Designing a minibinder for an IrrE N-terminal-like domain-containing protein

A phenylalanine sits in a loop between two acidic residues, its greasy ring flanked by negative charge. It marks the site studied here, a patch of strands and loops on an IrrE N-terminal-like domain-containing protein from Bacillaceae. The binder is a largely helical chain of 74 residues. All structures are computed, and each verdict on binding is a prediction drawn from a modeled interface, with nothing measured.

Target sequence: MNYQFTPLEDSVRYLYQKLHINVPSQIDMISIASNLGIWLHFVDFESAAIDRNGLYSILINRSLSSQQQWEDFGHELGHVLFHCGHQWFLPEGFIAYQENKANNFALQFCVPTFMLLKLSPPPTKREFIHEVSTTFNVTPLFASRRIEHFENQILGITYSQKFREAISSC

Starting binder: MPPTDGELYLLDGMTKEEQSDFRAQIEAMAKRNGMSLAAFVELFMEDLGFDESQRESMRAARKRYVRKKARENQ

A model of the two together, with the target as the first chain:
Amino acid sequence: MNYQFTPLEDSVRYLYQKLHINVPSQIDMISIASNLGIWLHFVDFESAAIDRNGLYSILINRSLSSQQQWEDFGHELGHVLFHCGHQWFLPEGFIAYQENKANNFALQFCVPTFMLLKLSPPPTKREFIHEVSTTFNVTPLFASRRIEHFENQILGITYSQKFREAISSC
Amino acid sequence: MPPTDGELYLLDGMTKEEQSDFRAQIEAMAKRNGMSLAAFVELFMEDLGFDESQRESMRAARKRYVRKKARENQ
């Protein structure tokens, strides 16, 4: 079965290709921010993104674990790259929508599909969660959510292929 | 109430619209962290630890802004 990349997964793959990052060990948050022209700071308050007339800064809460910091970076980067509006002026429902999109970006940016596909899945779900967590430096909860998203995508591809095969035989 | 030195530094080189937008971002962050705006701005400035290169860049932006305003006023 050939995995079909979504538009978001393609965008993430393209971003990593531009950064010359092909394997998890090459992922370095500070280098990524620098190459994207985003100012990265570690702070004593909750993580955030700031837009100062097109000069983007990502602020990361320094008291968090390195895994949570990486997850927060992915979330704030999602706001910087894929949301154009200033959420301070938006209705609360639209703000929740934008937060959901940033969370979805973070899952796929912090654990990119094209790297995840190269792993040999271990026998159990628990072992797979641990492998993803350690390989991509994310929390076990984040890894679990990412694996669920990945499995759902595979399931959707399988059903789509079965539907196309069914109508072709008619 | 006059702006703090931190507020003036953070807003330097911005138009009125840019200052309003950036101030709103800072106010939201202060609220999210349960802090007064004044206290948050002090923490923000301390944590960002503007180094010599960043301060020089912002000082240059201020000079460009001042020169632009002088030209507009003849």

Each variant is made from the working design, meaning the best so far, and is compared with it. Substitutions always belong to the binder.

1. What do L11→V, F44→R and D47→W do together? Prediction: the combination is severely damaging. In the starting design, binder F44 rests on target F45, I50 and L59, while binder D47 hydrogen-bonds to the backbone of target D44. Loop residue L11 has no lasting contact. The variant finds no reliable placement on the target. Putting a charged arginine into a hydrophobic cluster is a plausible cause, though the substitutions cannot be separated.

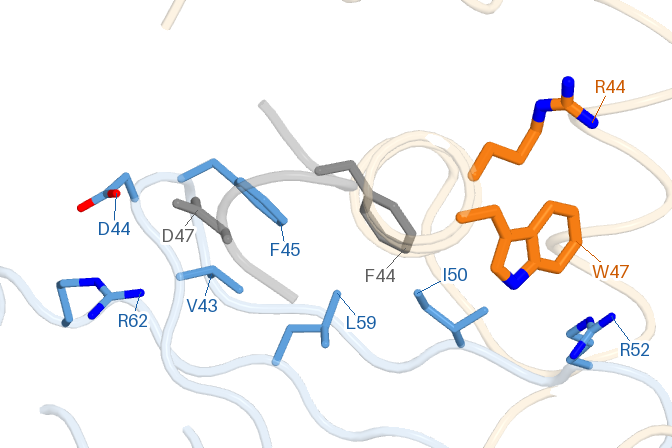
D47→W and F44→R, overlaid on the earlier pose near target D44, F45, I50 and L59, with old side chains gray, new ones orange and target residues blue. Throughout, dashed lines are the polar contacts of just the one model drawn; the discussion ignores those that don't recur across predictions.

2. How does R32→E fare? Prediction: this single substitution is highly damaging. Binder R32, in helix 2, only grazes target E46 and A48, yet with glutamate the model cannot settle on a binding pose. The likely explanation is charge, which acts without close packing: an acid replaces a base beside the acidic E46.

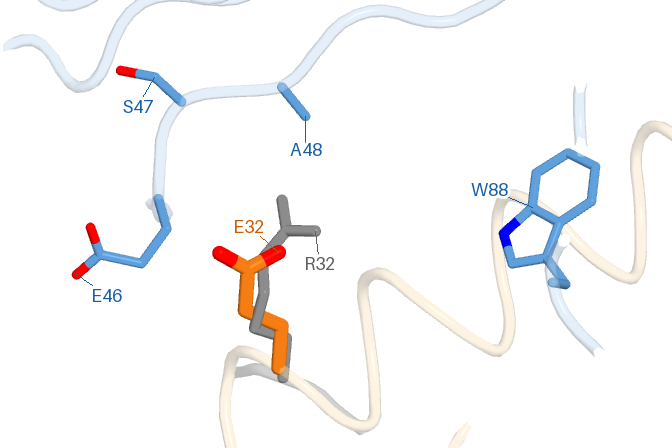
R32→E with target E46, S47, A48 and W88.

3. What follows from L10→T and N33→R? Prediction: the pair is very damaging. Binder N33, in helix 2, lies against target F45 and E46 and hydrogen-bonds to the E46 backbone, whereas loop residue L10 just brushes target R52. No dependable pose remains. Arginine might seem a natural partner for E46, but it may be too long to keep the backbone bond. L10→T could also contribute.

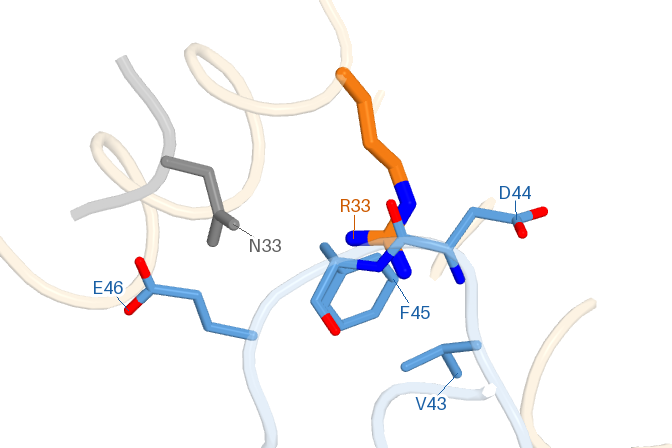
N33→R, overlaid on the earlier pose beside target D44, F45 and E46.

4. What is the effect of D47→E? Prediction: it is damaging, though less so than the preceding variants. Binder D47, in helix 3, touches target V43 and D44 and bonds to the D44 backbone, despite the two acids being close. With glutamate, the pose becomes uncertain. The extra methylene probably upsets a short-range fit while keeping the unfavorable charge.

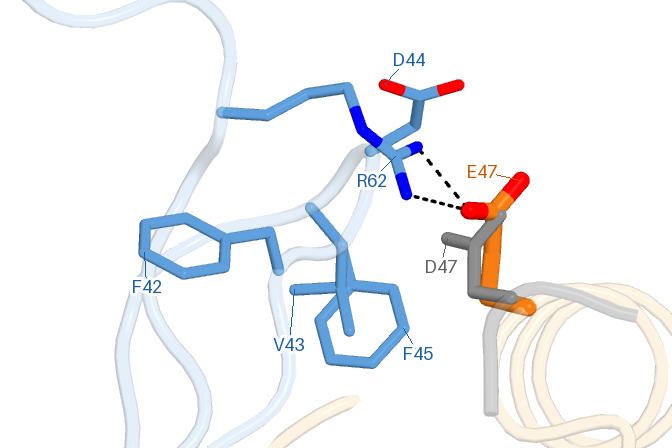
D47→E near target V43, D44, F45 and R62.

5. How do D12→L, F22→V and R32→F perform? Prediction: together they are strongly damaging. Binder F22, in helix 2, covers target I50 and R52, while loop residue D12 has no regular partner. The variant yields no trustworthy complex. Valine may fall short of the surface the ring covered, and the positive charge near target E46 is again removed, so either could be responsible.

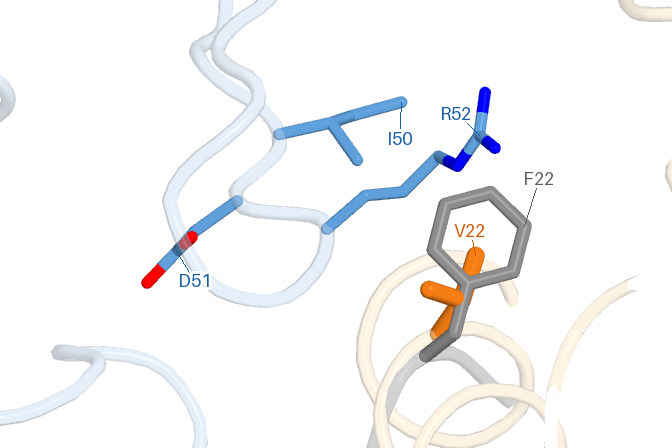
F22→V beside target I50, D51 and R52.

6. What happens with M14→Y, F40→W and M58→T? Prediction: a severely damaging set. Binder M14, in a loop, leans on target R52, which M58 of helix 4 scarcely reaches. Binder F40, in helix 3, sits against target F45. The model loses any clear pose. Larger rings may crowd both close contacts, but no one substitution can be blamed.

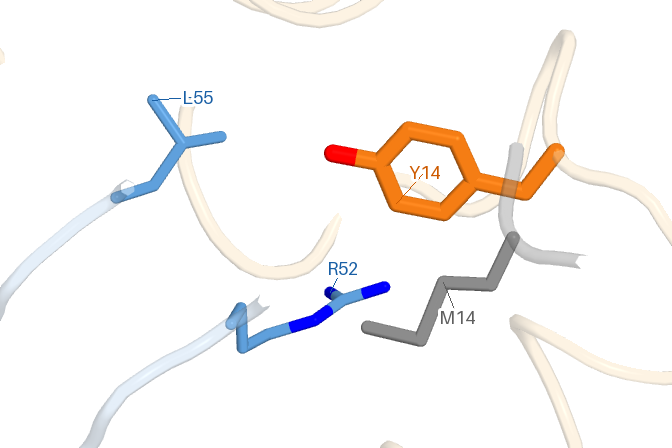
M14→Y with target R52 and L55.

7. And F40→M by itself? Prediction: it is highly damaging. The contact between binder F40 and target F45 gives way to a complex the model cannot place with confidence. Methionine is hydrophobic too, so greasiness alone seems insufficient. Given the earlier tryptophan variant, the position appears to suit the size and flat shape of phenylalanine.

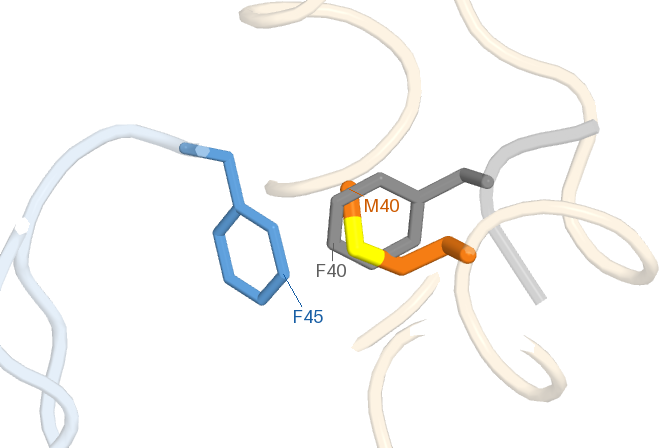
F40→M next to target F45.

8. What comes of L10→F, N33→F and L48→A? Prediction: the trio is very damaging, and no credible pose emerges. Phenylalanine lacks the amide with which binder N33 can bond to the target E46 backbone. Alanine removes most of the side chain that binder L48, in helix 3, lays against target H41. Either loss could matter, and the part played by L10→F is unresolved here.

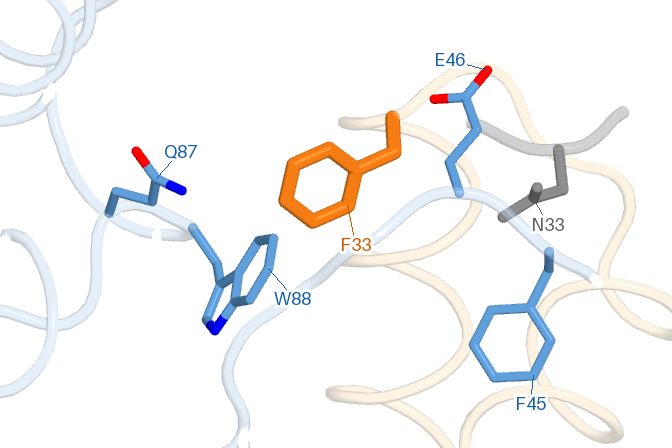
N33→F, overlaid on the earlier pose with target F45, E46, Q87 and W88.

9. What about L10→F with L43→V? Prediction: the pair is tolerated, with no real change. Binder V43, in helix 3, still meets target F45 as leucine did. Binder F10 makes no lasting contact, and binder F22 loses touch with target R52. This suggests that the previous variant suffered mainly at position 33 or 48. The starting sequence remains the working design.

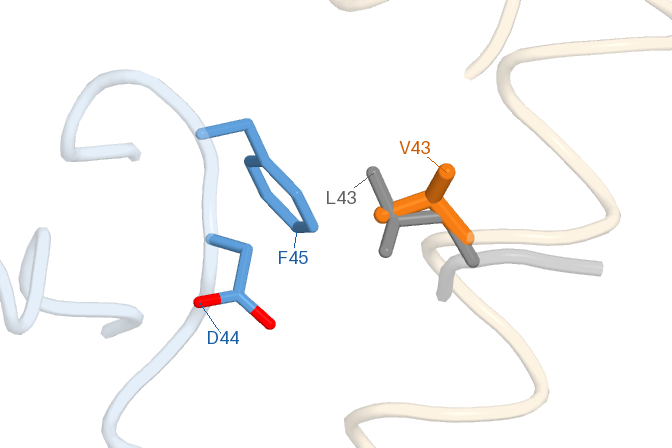
L43→V beside target D44 and F45.

10. What does A28→F do? Prediction: the substitution is advantageous. Binder A28, in helix 2, hardly reaches target W88, whereas phenylalanine lies against both Q87 and W88. The ring probably covers loop surface that a methyl group leaves open, outweighing the lost contact between binder N33 and target F45. This variant becomes the working design.

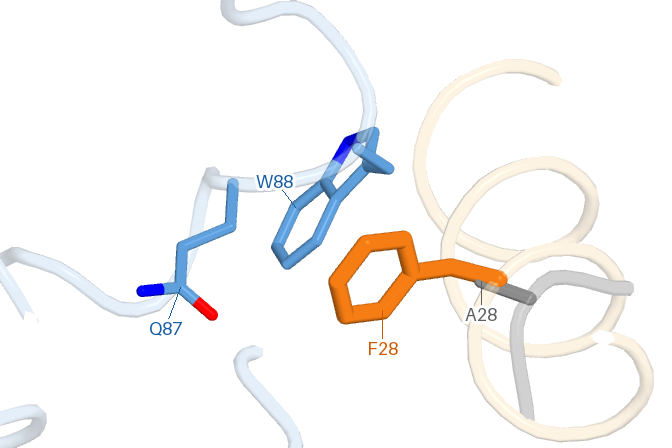
A28→F with target Q87 and W88.

11. How do D47→N and A70→K fare? Prediction: they are tolerated and leave the design about level. In the working design, binder D47 forms a salt bridge with target R62 but also lies near the acidic target D44. Asparagine gives up both charge interactions, keeps the D44 backbone bond, and adds another hydrogen bond to D44 and a contact with target F45. These effects may cancel. Position 70, in helix 4, stays off the interface, and neither substitution is kept.

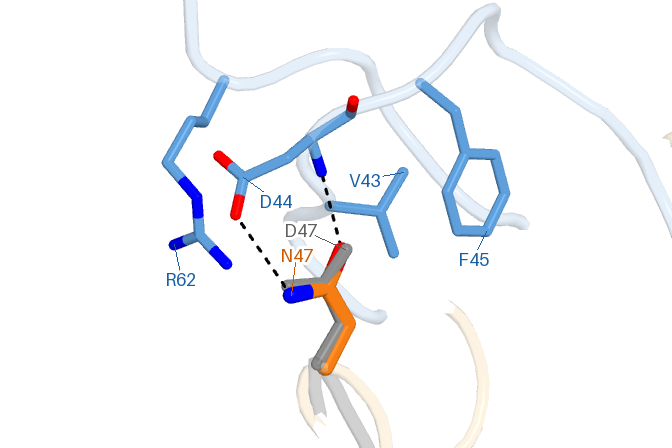
D47→N among target V43, D44, F45 and R62.

12. What results from G13→T and L48→M? Prediction: the combination is advantageous. Binder G13 has no steady partner, but threonine in this loop hydrogen-bonds to target R52 through both backbone and side chain. Binder L48 by now only skims target H41 and V43, while the more flexible methionine settles against H41. Salt bridges also appear from binder E18 to target R52 and from binder R32 to target E46. Either substitution may drive the gain, and both enter the working design.

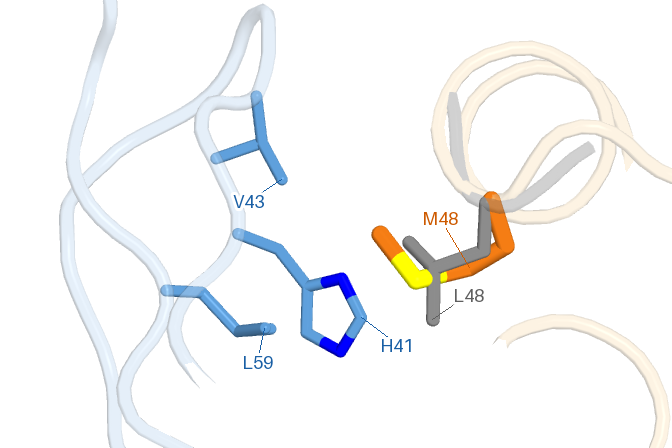
L48→M near target H41, V43 and L59.

13. What is the effect of G6→S, A38→E and D47→N? Prediction: this set is advantageous. Binder N47 again trades the salt bridge to target R62 for an extra hydrogen bond to target D44 and relief from its charge. Positions 6 and 38, in helices 1 and 3, make no regular target contact before or after. Since D47→N appeared in a neutral variant earlier, the contacts do not fully explain the gain. All three are carried forward.

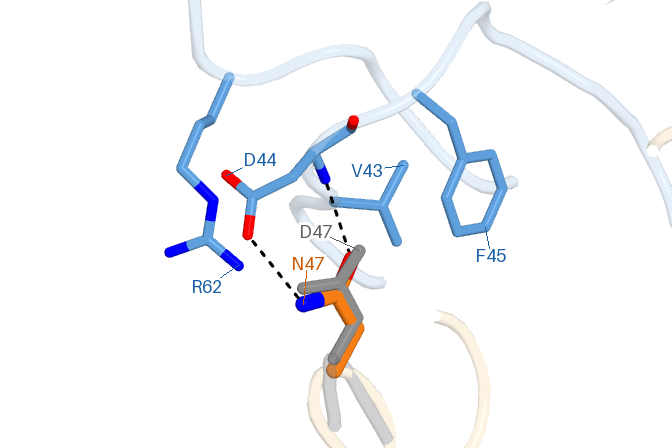
D47→N with target V43, D44, F45 and R62.

14. What happens with P3→K? Prediction: it is tolerated, with essentially no change. Binder P3, in the opening loop, rests on target W39, which lysine only just touches. This contact seems to contribute little, and the working design keeps its proline.

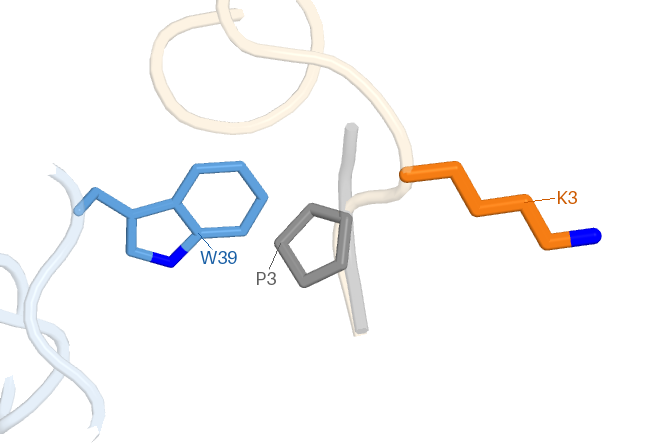
P3→K beside target W39.

15. How do Y9→W, E18→D and F28→V perform? Prediction: they are strongly damaging. Binder Y9, in helix 1, hydrogen-bonds to target H41 and S57 and lies against those residues and I50; tryptophan keeps none of this. The shorter D18, in helix 2, loses the salt bridge to target R52 and the hydrogen bond to target N53. Binder V28 reaches target W88 but not Q87, and binder T13 lets go of R52. New packing on target F45 and L59 apparently cannot compensate, and the blame cannot be divided.

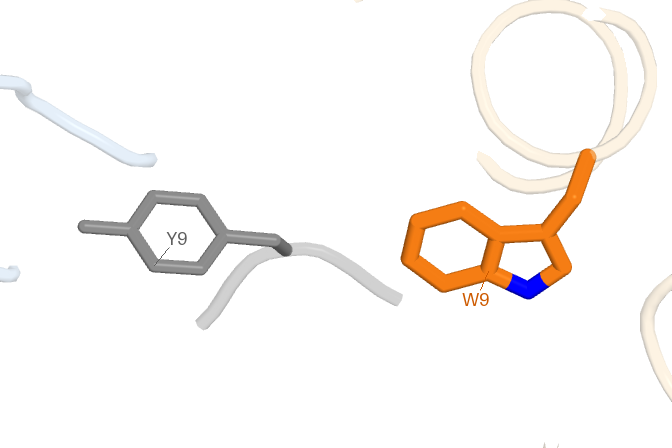
Y9→W, with the old binder overlaid on the new pose and no target residue near enough to draw.

16. What do P3→K and Y9→F do together? Prediction: the pair is tolerated and makes little difference. Binder F9 loses the tyrosine's hydrogen bonds but stays against target H41 and I50, suggesting that the ring matters more than the hydroxyl. Binder K3 leaves target W39, while binder D5 picks up that contact and P2 meets target L55. The working design is unchanged.

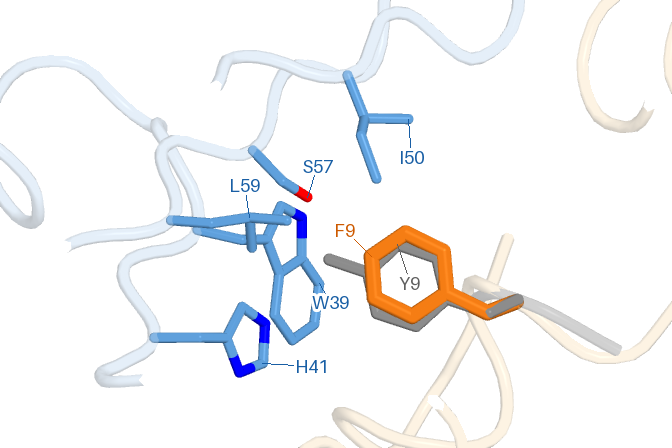
Y9→F with target W39, H41, I50, S57 and L59.

17. What follows from E18→L, F22→W and F28→L? Prediction: a severely damaging combination. Binder L18 cannot form the glutamate's polar bonds to target R52 and N53, and L28 loses target Q87 and W88. Binder W22 keeps target I50 and adds R52, but helix 1 slips: D5 leaves target H41, and L8 leaves target W39 and R52. Added contacts with target F45 do not rescue it. Both variants that alter E18 and F28 fare badly, though neither isolates a cause.

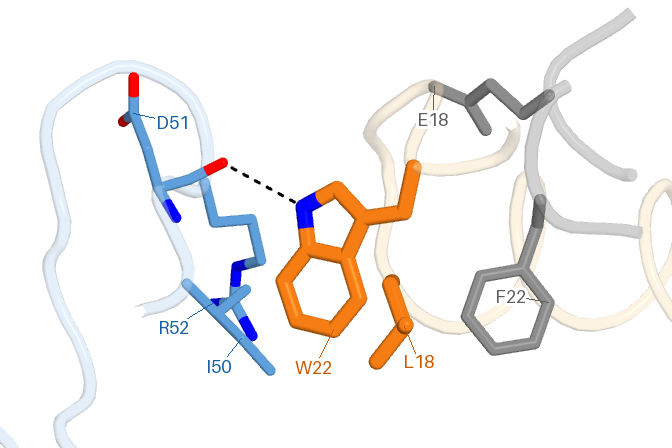
E18→L and F22→W near target I50, D51 and R52, with the old binder overlaid on the new pose.

The best design overall is variant 13, which carries G6→S, G13→T, A28→F, A38→E, D47→N and L48→M. It has a confidently modeled interface and is predicted to bind far better than the start.

Final binder: MPPTDSELYLLDTMTKEEQSDFRAQIEFMAKRNGMSLEAFVELFMENMGFDESQRESMRAARKRYVRKKARENQ

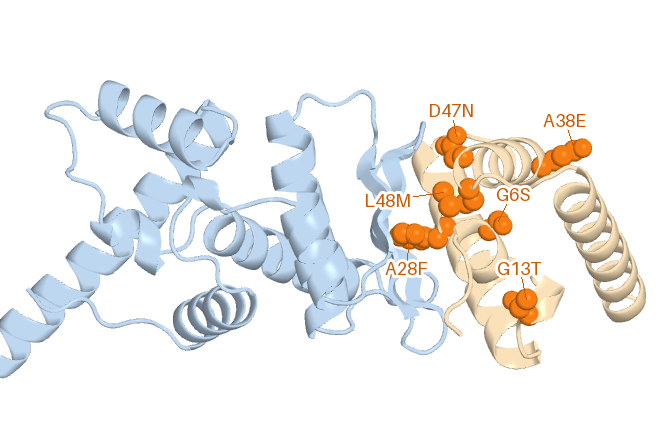
The whole final complex, with the target pale blue, the binder pale orange and side chains that differ from the start as orange spheres.

For this target, the predictions favor hydrophobic cover over F45 and I50, supplied by binder F22, M29, F40, L43 and F44, with valine accepted at 43. They also favor a phenylalanine at binder 28 against target Q87 and W88. The clearest evidence is for the rings at 28 and 40, each tested alone. Near target H41, the favored arrangement is a tyrosine or phenylalanine at binder 9 and a long hydrophobic side chain at 48.

The polar edges appear to want side chains of matching reach and charge: T13 and E18 of the binder toward target R52 and N53, R32 and N33 near target E46, and asparagine or aspartate at 47 beside target D44. Single substitutions argue against glutamate at binder 32 or 47 and methionine at 40. Combined variants suggest, less firmly, avoiding charge at 44, bulk at 33, tryptophan at 9, and smaller or nonaromatic replacements for F22 and F28.